A phenylalanine in a loop rich in proline and basic residues is the landmark of this site on a bacterial DUF4304 domain-containing protein. The binder is a helical minibinder of 90 residues.

Target sequence: MSAKGRELIDSALVPTHVKRPPKKPRFNYIVGFETRWHGGFFYFVAKYASPGPHASSPFFAQPFARFAYQGDGRFRLAYMRHTGQWWEIRSGIDMNEALEIVRQGGLFSP

Starting binder sequence: SFFLYVLKQAEGKDKEYIKELLKLTDEVYDLIDNGEPAGAYKERYKKVLKEFYKDIKDVDDDQLKDIFKRLRKNAKIILKLIEEQEKENQ

All structures and binding outcomes here are computed predictions, and none is measured in an experiment.

That phenylalanine, target Phe27, initially meets the binder's first and fourth helices, while the second helix lies against target Tyr79, Arg81 and His82. Each variant is built on and compared with the baseline, the best design so far.

## Variant 1: position 74

With leucine in place of Asn74, in the fourth helix, the binder is predicted to bind as before. The asparagine hydrogen-bonds to the backbone of target Gly106. Leucine loses that bond but touches target Leu107 as well as Gly106, which may be an even trade. The mutation is not kept.

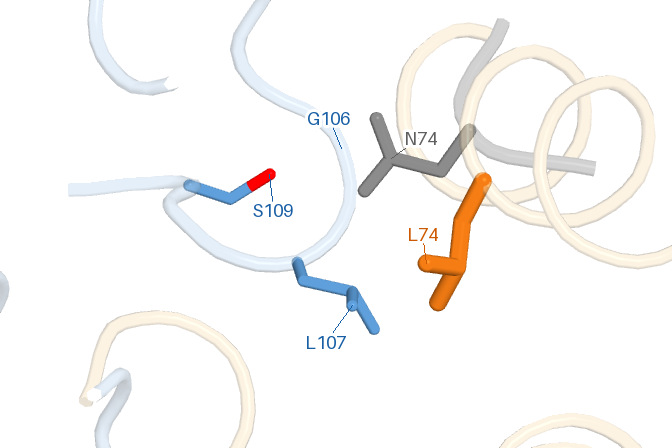
Leucine (orange) in place of binder Asn74 (gray), with target Gly106, Leu107 and Ser109 in blue. In every panel, a dashed line is a polar contact in that particular model; the text goes by what most predictions agree on, which may be fewer bonds.

## Variant 2: positions 9 and 64

With leucine in place of Gln9 and phenylalanine in place of Leu64, predicted affinity holds steady. The pose shifts, and position 9 exchanges hydrogen bonds to target Asn28 for contact with target Pro25, Arg26, Pro51 and Gly52. Binder Phe64 stays on target Phe27 and also reaches Arg26. New packing may offset the lost bonds, and the baseline stands.

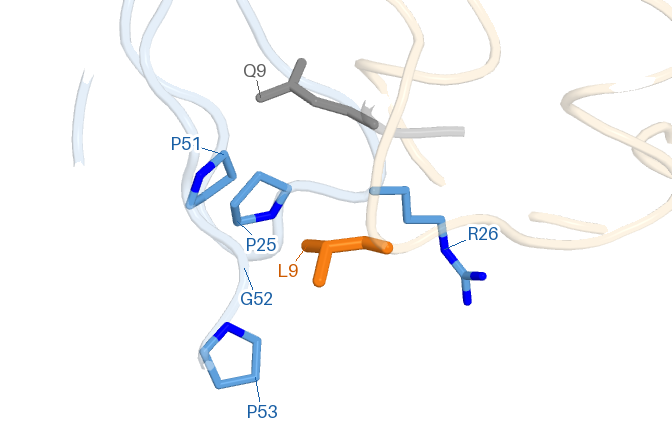
Leucine in place of binder Gln9 near target Pro25, Arg26 and Pro51, with the old binder laid onto the new pose.

## Variant 3: position 2

Glutamine in place of Phe2, at the start of the first helix, is predicted to help binding. Both residues rest against target Tyr48 and bond to it through their backbone. With glutamine, a backbone-to-backbone hydrogen bond replaces the packing against target Pro110, the last residue of the chain shown. A flexible polar side chain may let the main chain settle better there. This variant becomes the baseline.

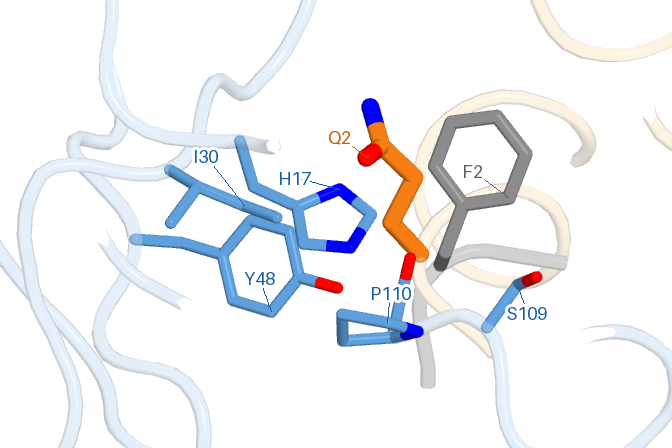
Glutamine in place of binder Phe2, with target Tyr48, Ser109 and Pro110.

## Variant 4: positions 6 and 9

The binder bearing threonine in place of Val6 and serine in place of Gln9 is expected to engage the target as tightly as the baseline does. Threonine, similar in shape to valine, keeps the contact with target Phe27. Serine still bonds to the backbone of target Asn28, though no longer to its side chain. Neither mutation is carried forward.

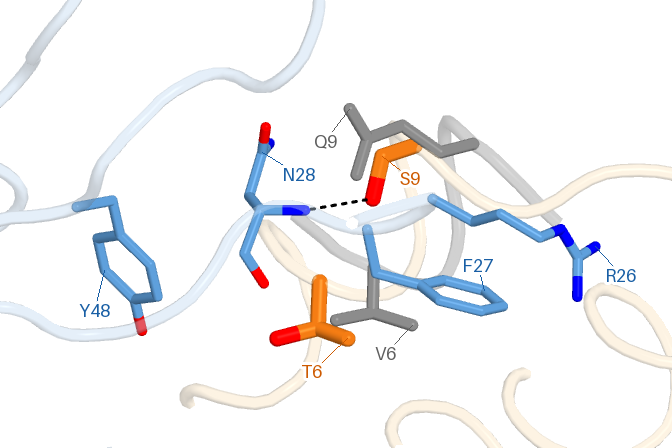
Threonine in place of binder Val6 and serine in place of Gln9, with target Phe27 and Asn28.

## Variant 5: positions 1 and 2

Once it has isoleucine in place of Ser1 and phenylalanine in place of Gln2, the binder is predicted to bind far more loosely. Isoleucine reaches target Gln62, Phe64 and Met80, whereas serine only grazes the surface, but position 2 loses its backbone bonds to target Tyr48 and Pro110. Undoing variant 3 probably explains part of the drop, and the isoleucine's share is unknown.

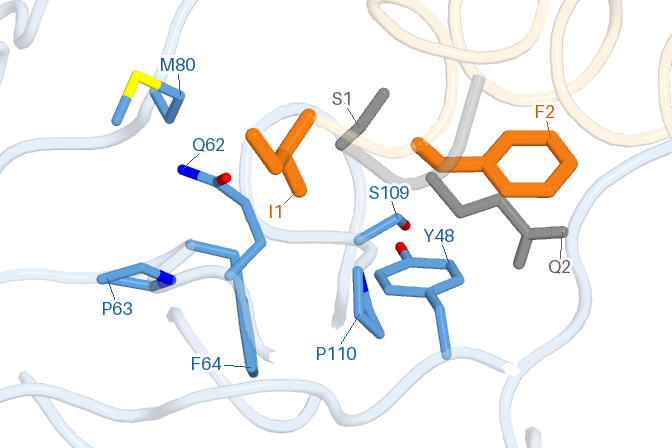
Isoleucine in place of binder Ser1 and phenylalanine in place of Gln2, with target Tyr48, Gln62, Met80 and Pro110.

## Variant 6: positions 26 and 61

After glutamate goes in place of Asp26 and isoleucine in place of Asp61, the binder is expected to bind much more loosely. Glutamate preserves the salt bridge to target Arg81. Isoleucine, in a binder loop, loses the salt bridge to target Arg26 and finds no lasting partner. The pose shifts, and binder Asp14 takes over that arginine. The rearrangement may be the cost, but it cannot be assigned to either mutation.

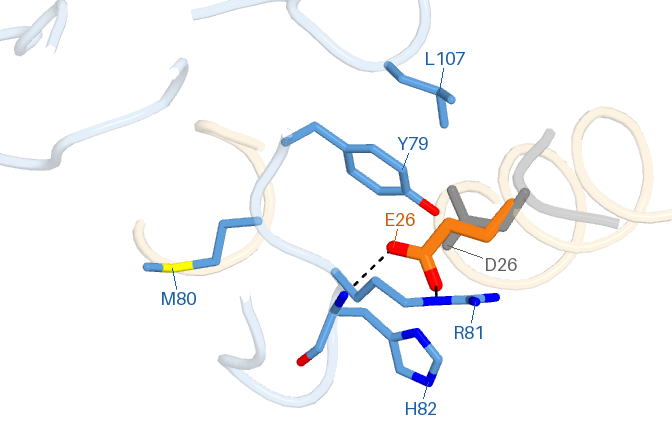
Glutamate in place of binder Asp26, with target Tyr79, Arg81 and His82.

## Variant 7: positions 5 and 73

With valine in place of Tyr5 and methionine in place of Lys73, computed affinity is about unchanged. Valine gives up the tyrosine's hydrogen bond to target Gln62, yet still touches that residue and Phe60 and adds target Tyr48. Position 73 has no stable contact either way. The aromatic ring at position 5 appears dispensable, and the baseline stays.

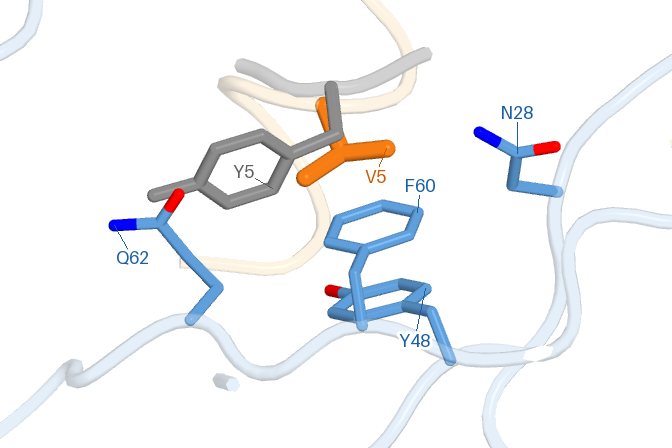
Valine in place of binder Tyr5, with target Tyr48, Phe60 and Gln62.

## Variant 8: positions 5 and 63

Serine in place of Tyr5, together with asparagine in place of Gln63, hurts predicted binding. Binder Gln63 lies along the target loop and bonds to the backbone of Arg26 and Phe27. In a shifted pose, the shorter asparagine meets target Lys19, Arg20 and Tyr29 instead, while serine remains by target Phe60 and Gln62. Losing the hold on the loop is a plausible cause, though serine may contribute.

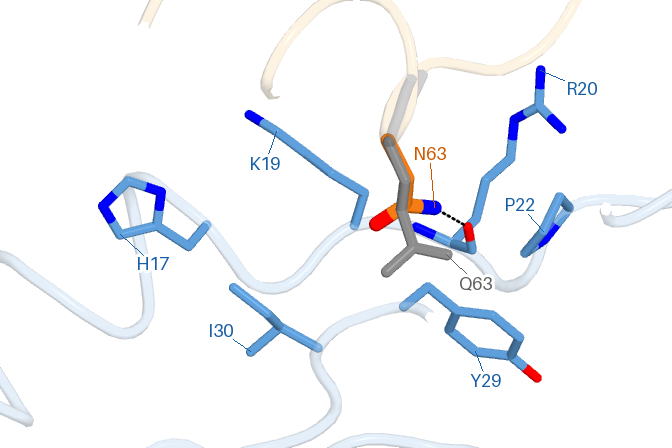
Asparagine in place of binder Gln63 near target Lys19, Arg20 and Tyr29, with the old binder laid onto the new pose.

## Variant 9: position 74

The binder bearing lysine in place of Asn74 is modelled to engage the target far less tightly than the baseline does. In this baseline the asparagine bonds to target Ser109, whereas lysine only brushes target Gly106 and Leu107. Binder Gln2 also loses its bond to target Tyr48. Since leucine is tolerated in the starting design, the trouble may be a long, charged side chain beside a nonpolar patch.

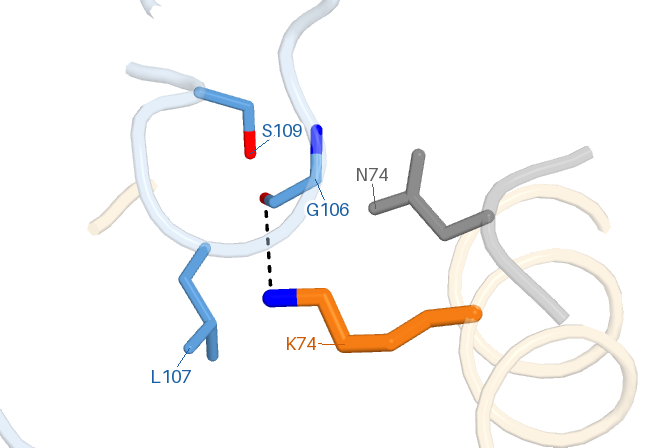
Lysine in place of binder Asn74, with target Gly106, Leu107 and Ser109.

## Variant 10: positions 2 and 10

Once tyrosine is in place of Gln2 and arginine in place of Ala10, predicted binding is far weaker. In the baseline, Gln2 makes backbone bonds to target Tyr48 and Pro110, and Ala10 scarcely reaches target Phe27. The variant cannot be placed reliably on the target, so there are no new contacts to explain the loss.

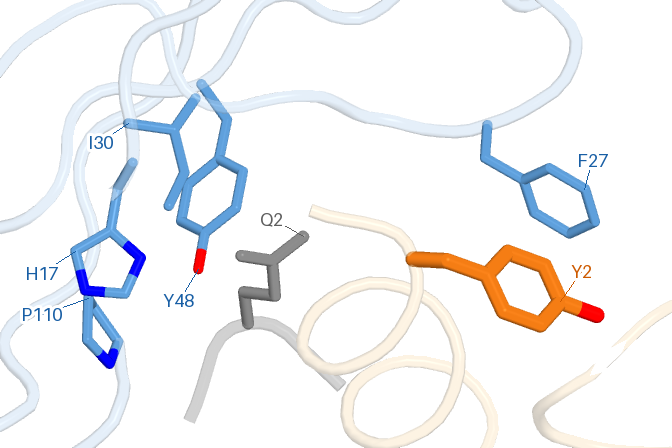
Tyrosine in place of binder Gln2, laid onto the earlier pose near target Tyr48 and Pro110.

## Variant 11: position 63

With glycine in place of Gln63, the binder is predicted to bind more loosely. The glutamine's packing along target Pro22, Pro25 and Arg26 disappears, as do its bonds to the loop's backbone, leaving a glancing contact with target Phe27. This single mutation suggests that the side chain matters, although glycine may also destabilize the fourth helix.

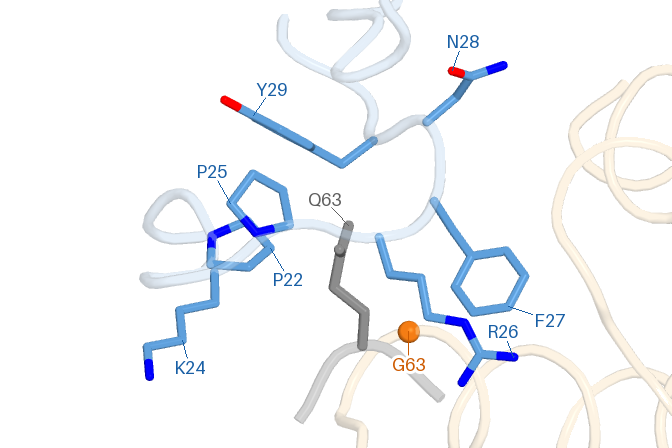
Glycine in place of binder Gln63, with target Pro22, Pro25, Arg26 and Phe27.

## Variant 12: position 5

With histidine in place of Tyr5, modelled affinity stays level. Histidine is also a ring that can hydrogen-bond, and it reproduces both the packing against target Phe60 and Gln62 and the bond to Gln62. The baseline still carries only the mutation from variant 3.

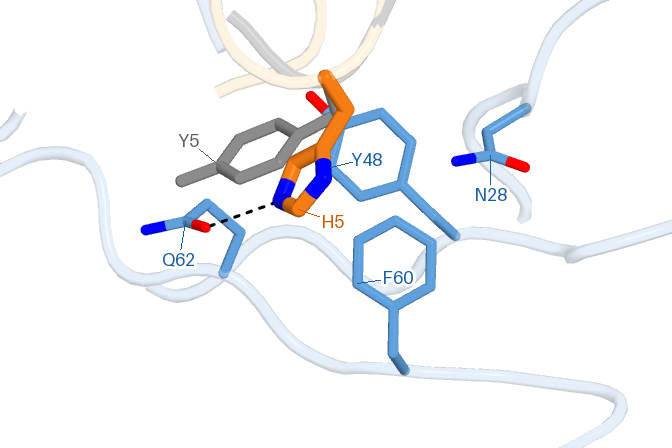
Histidine in place of binder Tyr5, with target Phe60 and Gln62.

## Variant 13: positions 5 and 29

Arginine in place of Tyr5, combined with glutamate in place of Tyr29, greatly helps predicted binding. On the second helix, binder Tyr29 leans on target Leu107. Glutamate instead forms a salt bridge with target Arg81, bonds to Tyr79 and lies against Trp87, while binder Ile78 picks up target Leu107. Binder Arg5 keeps only the contact with target Phe60, and some hydrogen bonds elsewhere are lost.

Another acid beside the target's arginine is the likelier source of the gain, but neither mutation is tested alone. Both enter the new baseline.

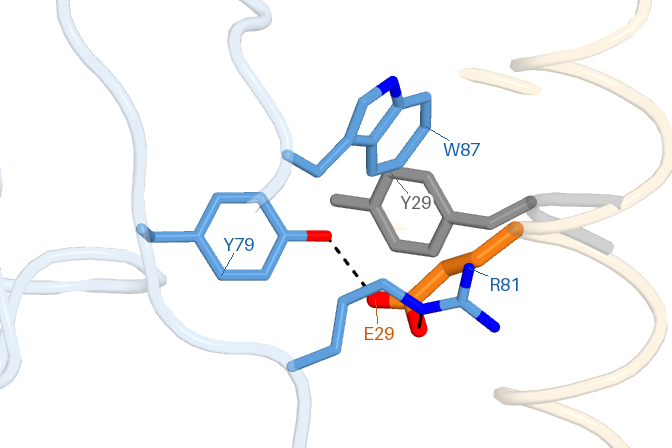
Glutamate in place of binder Tyr29 near target Tyr79, Arg81 and Trp87, with the old binder laid onto the new pose.

## Variant 14: positions 29 and 64

The binder bearing arginine in place of Glu29 and valine in place of Leu64 is expected to engage the target far less tightly than the baseline does. No trustworthy pose emerges. Arginine would put a positive charge where glutamate pairs with target Arg81, and valine would offer target Phe27 less surface than leucine does, but both explanations are inferences.

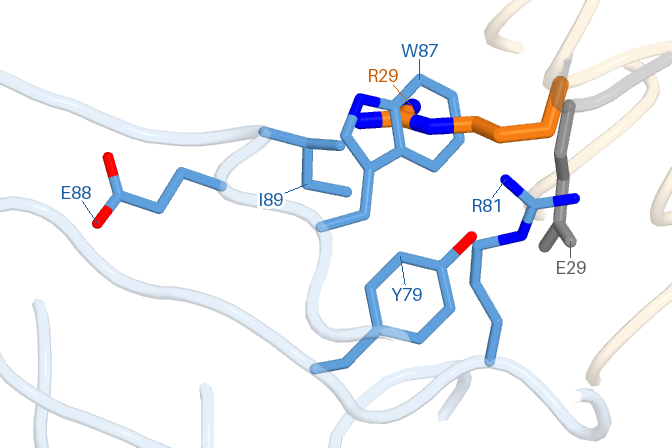
Arginine in place of binder Glu29, laid onto the earlier pose near target Tyr79, Arg81 and Trp87.

## Variant 15: position 29

Once tryptophan is in place of Glu29, the binder is predicted to bind far more loosely. Its placement is again uncertain, this time after a single mutation. A bulky neutral ring cannot replace the salt bridge to target Arg81 and may crowd target Tyr79 and Trp87. This supports an important role for the glutamate.

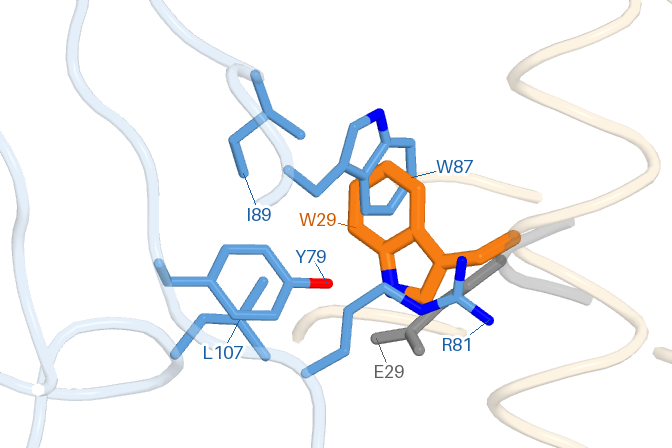
Tryptophan in place of binder Glu29, laid onto the earlier pose near target Tyr79, Arg81 and Trp87.

## Variant 16: position 63

After glutamate goes in place of Gln63, the binder is expected to bind much more weakly. Packing against target Pro22, Pro25 and Phe27 survives, as does the bond to the backbone of Arg26, but the bond to the backbone of Phe27 is lost. Glutamine's amide both donates and accepts hydrogen bonds, whereas a carboxylate only accepts. The missing donor and the cost of partly burying a charge may explain so large an effect.

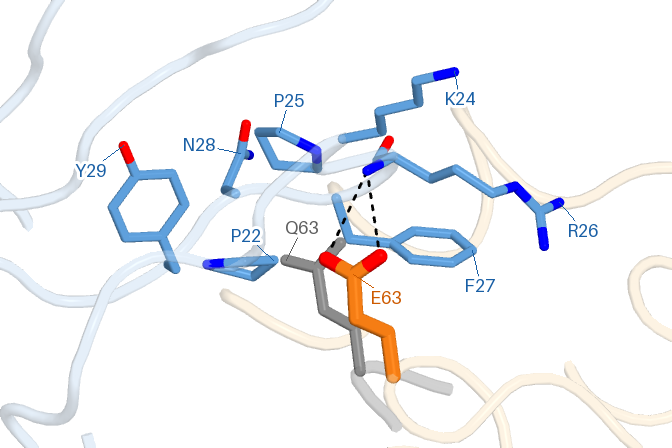
Glutamate in place of binder Gln63, with target Pro22, Pro25, Arg26 and Phe27.

## Variant 17: positions 9 and 63

With asparagine in place of Gln9 and glutamate in place of Gln63, computed affinity falls steeply. Asparagine stays on target Phe27 but drops the bond to Asn28. Glutamate again lacks the bond to the backbone of target Phe27, and it also leaves Pro25. Given variant 16, glutamate alone could account for the fall.

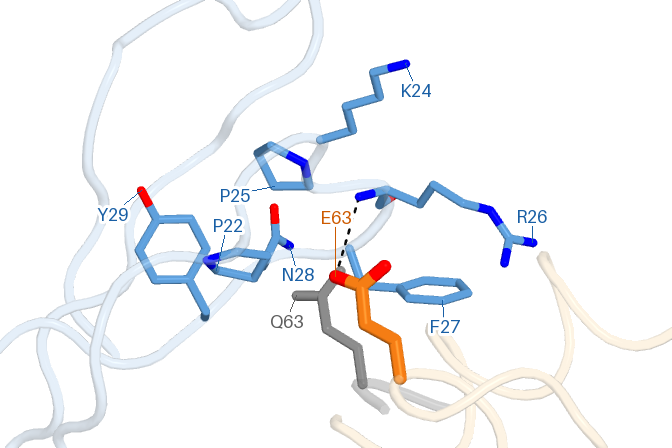
Glutamate in place of binder Gln63, with target Pro22, Arg26, Phe27 and Asn28.

## Variant 18: positions 2 and 9

Tyrosine in place of Gln2, paired with valine in place of Gln9, is predicted to hurt binding. In the current baseline, both glutamines bond to the side chain of target Asn28. Tyrosine bonds to its backbone instead and stays against target Tyr48, while valine only touches target Phe27. Leaving the Asn28 amide without these partners may be the cost, though the two effects are not separated.

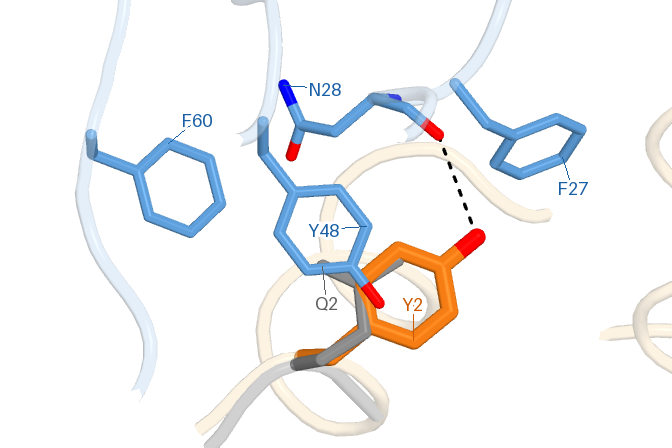
Tyrosine in place of binder Gln2, with target Phe27, Asn28 and Tyr48.

## Variant 19: position 26

The binder bearing glutamate in place of Asp26 is expected to engage the target about as tightly as the baseline does. Its backbone bond to target Arg81 and its contact with Thr83 remain, while the salt bridge and the contact with target His82 go. Binder Glu29 and Asp30, which also pair with that arginine, may cover the loss. The mutation is not kept.

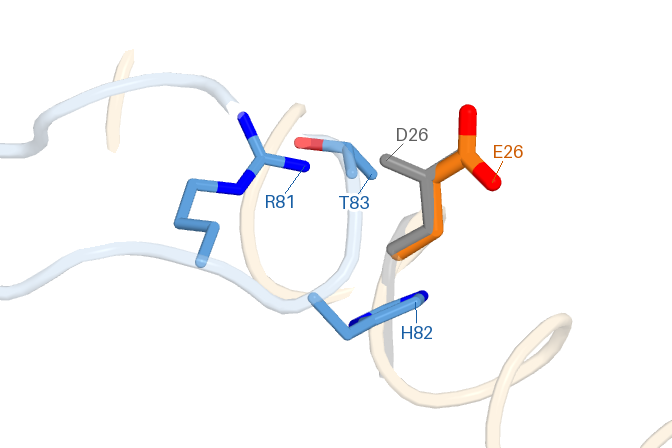
Glutamate in place of binder Asp26, with target Arg81, His82 and Thr83.

## The resulting design

The best design is variant 13, with glutamine in place of Phe2, arginine in place of Tyr5 and glutamate in place of Tyr29. It is predicted to bind far better than the starting design, and its interface is modelled with confidence.

Final binder sequence: SQFLRVLKQAEGKDKEYIKELLKLTDEVEDLIDNGEPAGAYKERYKKVLKEFYKDIKDVDDDQLKDIFKRLRKNAKIILKLIEEQEKENQ

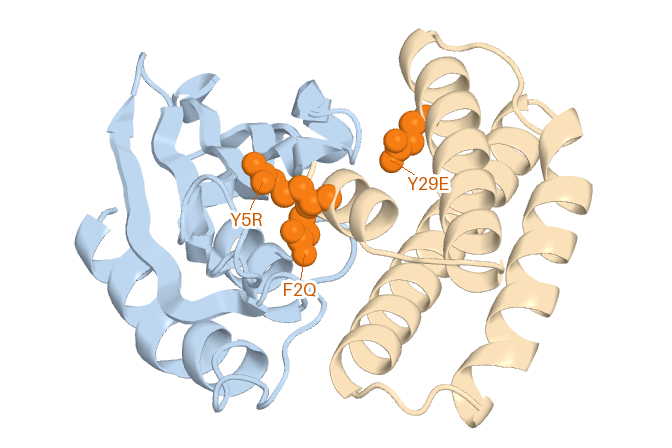
The whole final complex, with the target pale blue, the binder pale orange and the side chains that differ from the start as orange spheres.

## What this target wants

The predictions favor an acidic second helix facing target Arg81. Binder Asp26, Glu29 and Asp30 all pair with it, and Glu29 also reaches target Tyr79 and Trp87. Position 26 accepts either acid in this setting. Position 29 is best kept as glutamate, avoiding tryptophan and probably positive charge.

At the loop around target Phe27, they favor glutamine at binder position 63, with the reach and the amide to bond to the backbone. Glycine and glutamate each weaken predicted binding, as does the variant containing asparagine. Binder Val6, Gln9, Leu64 and Ile67 surround the phenylalanine, and Asp61 pairs with target Arg26.

Near target Asn28 and Tyr48, glutamine is favored at binder position 2 over phenylalanine, and possibly over tyrosine, which appears only alongside other mutations. Binder position 5, against target Phe60, seems permissive, and position 9 tolerates change in some combinations. Beside target Gly106 and Leu107, the predictions favor a neutral side chain such as asparagine or leucine at binder position 74, and lysine there is best avoided.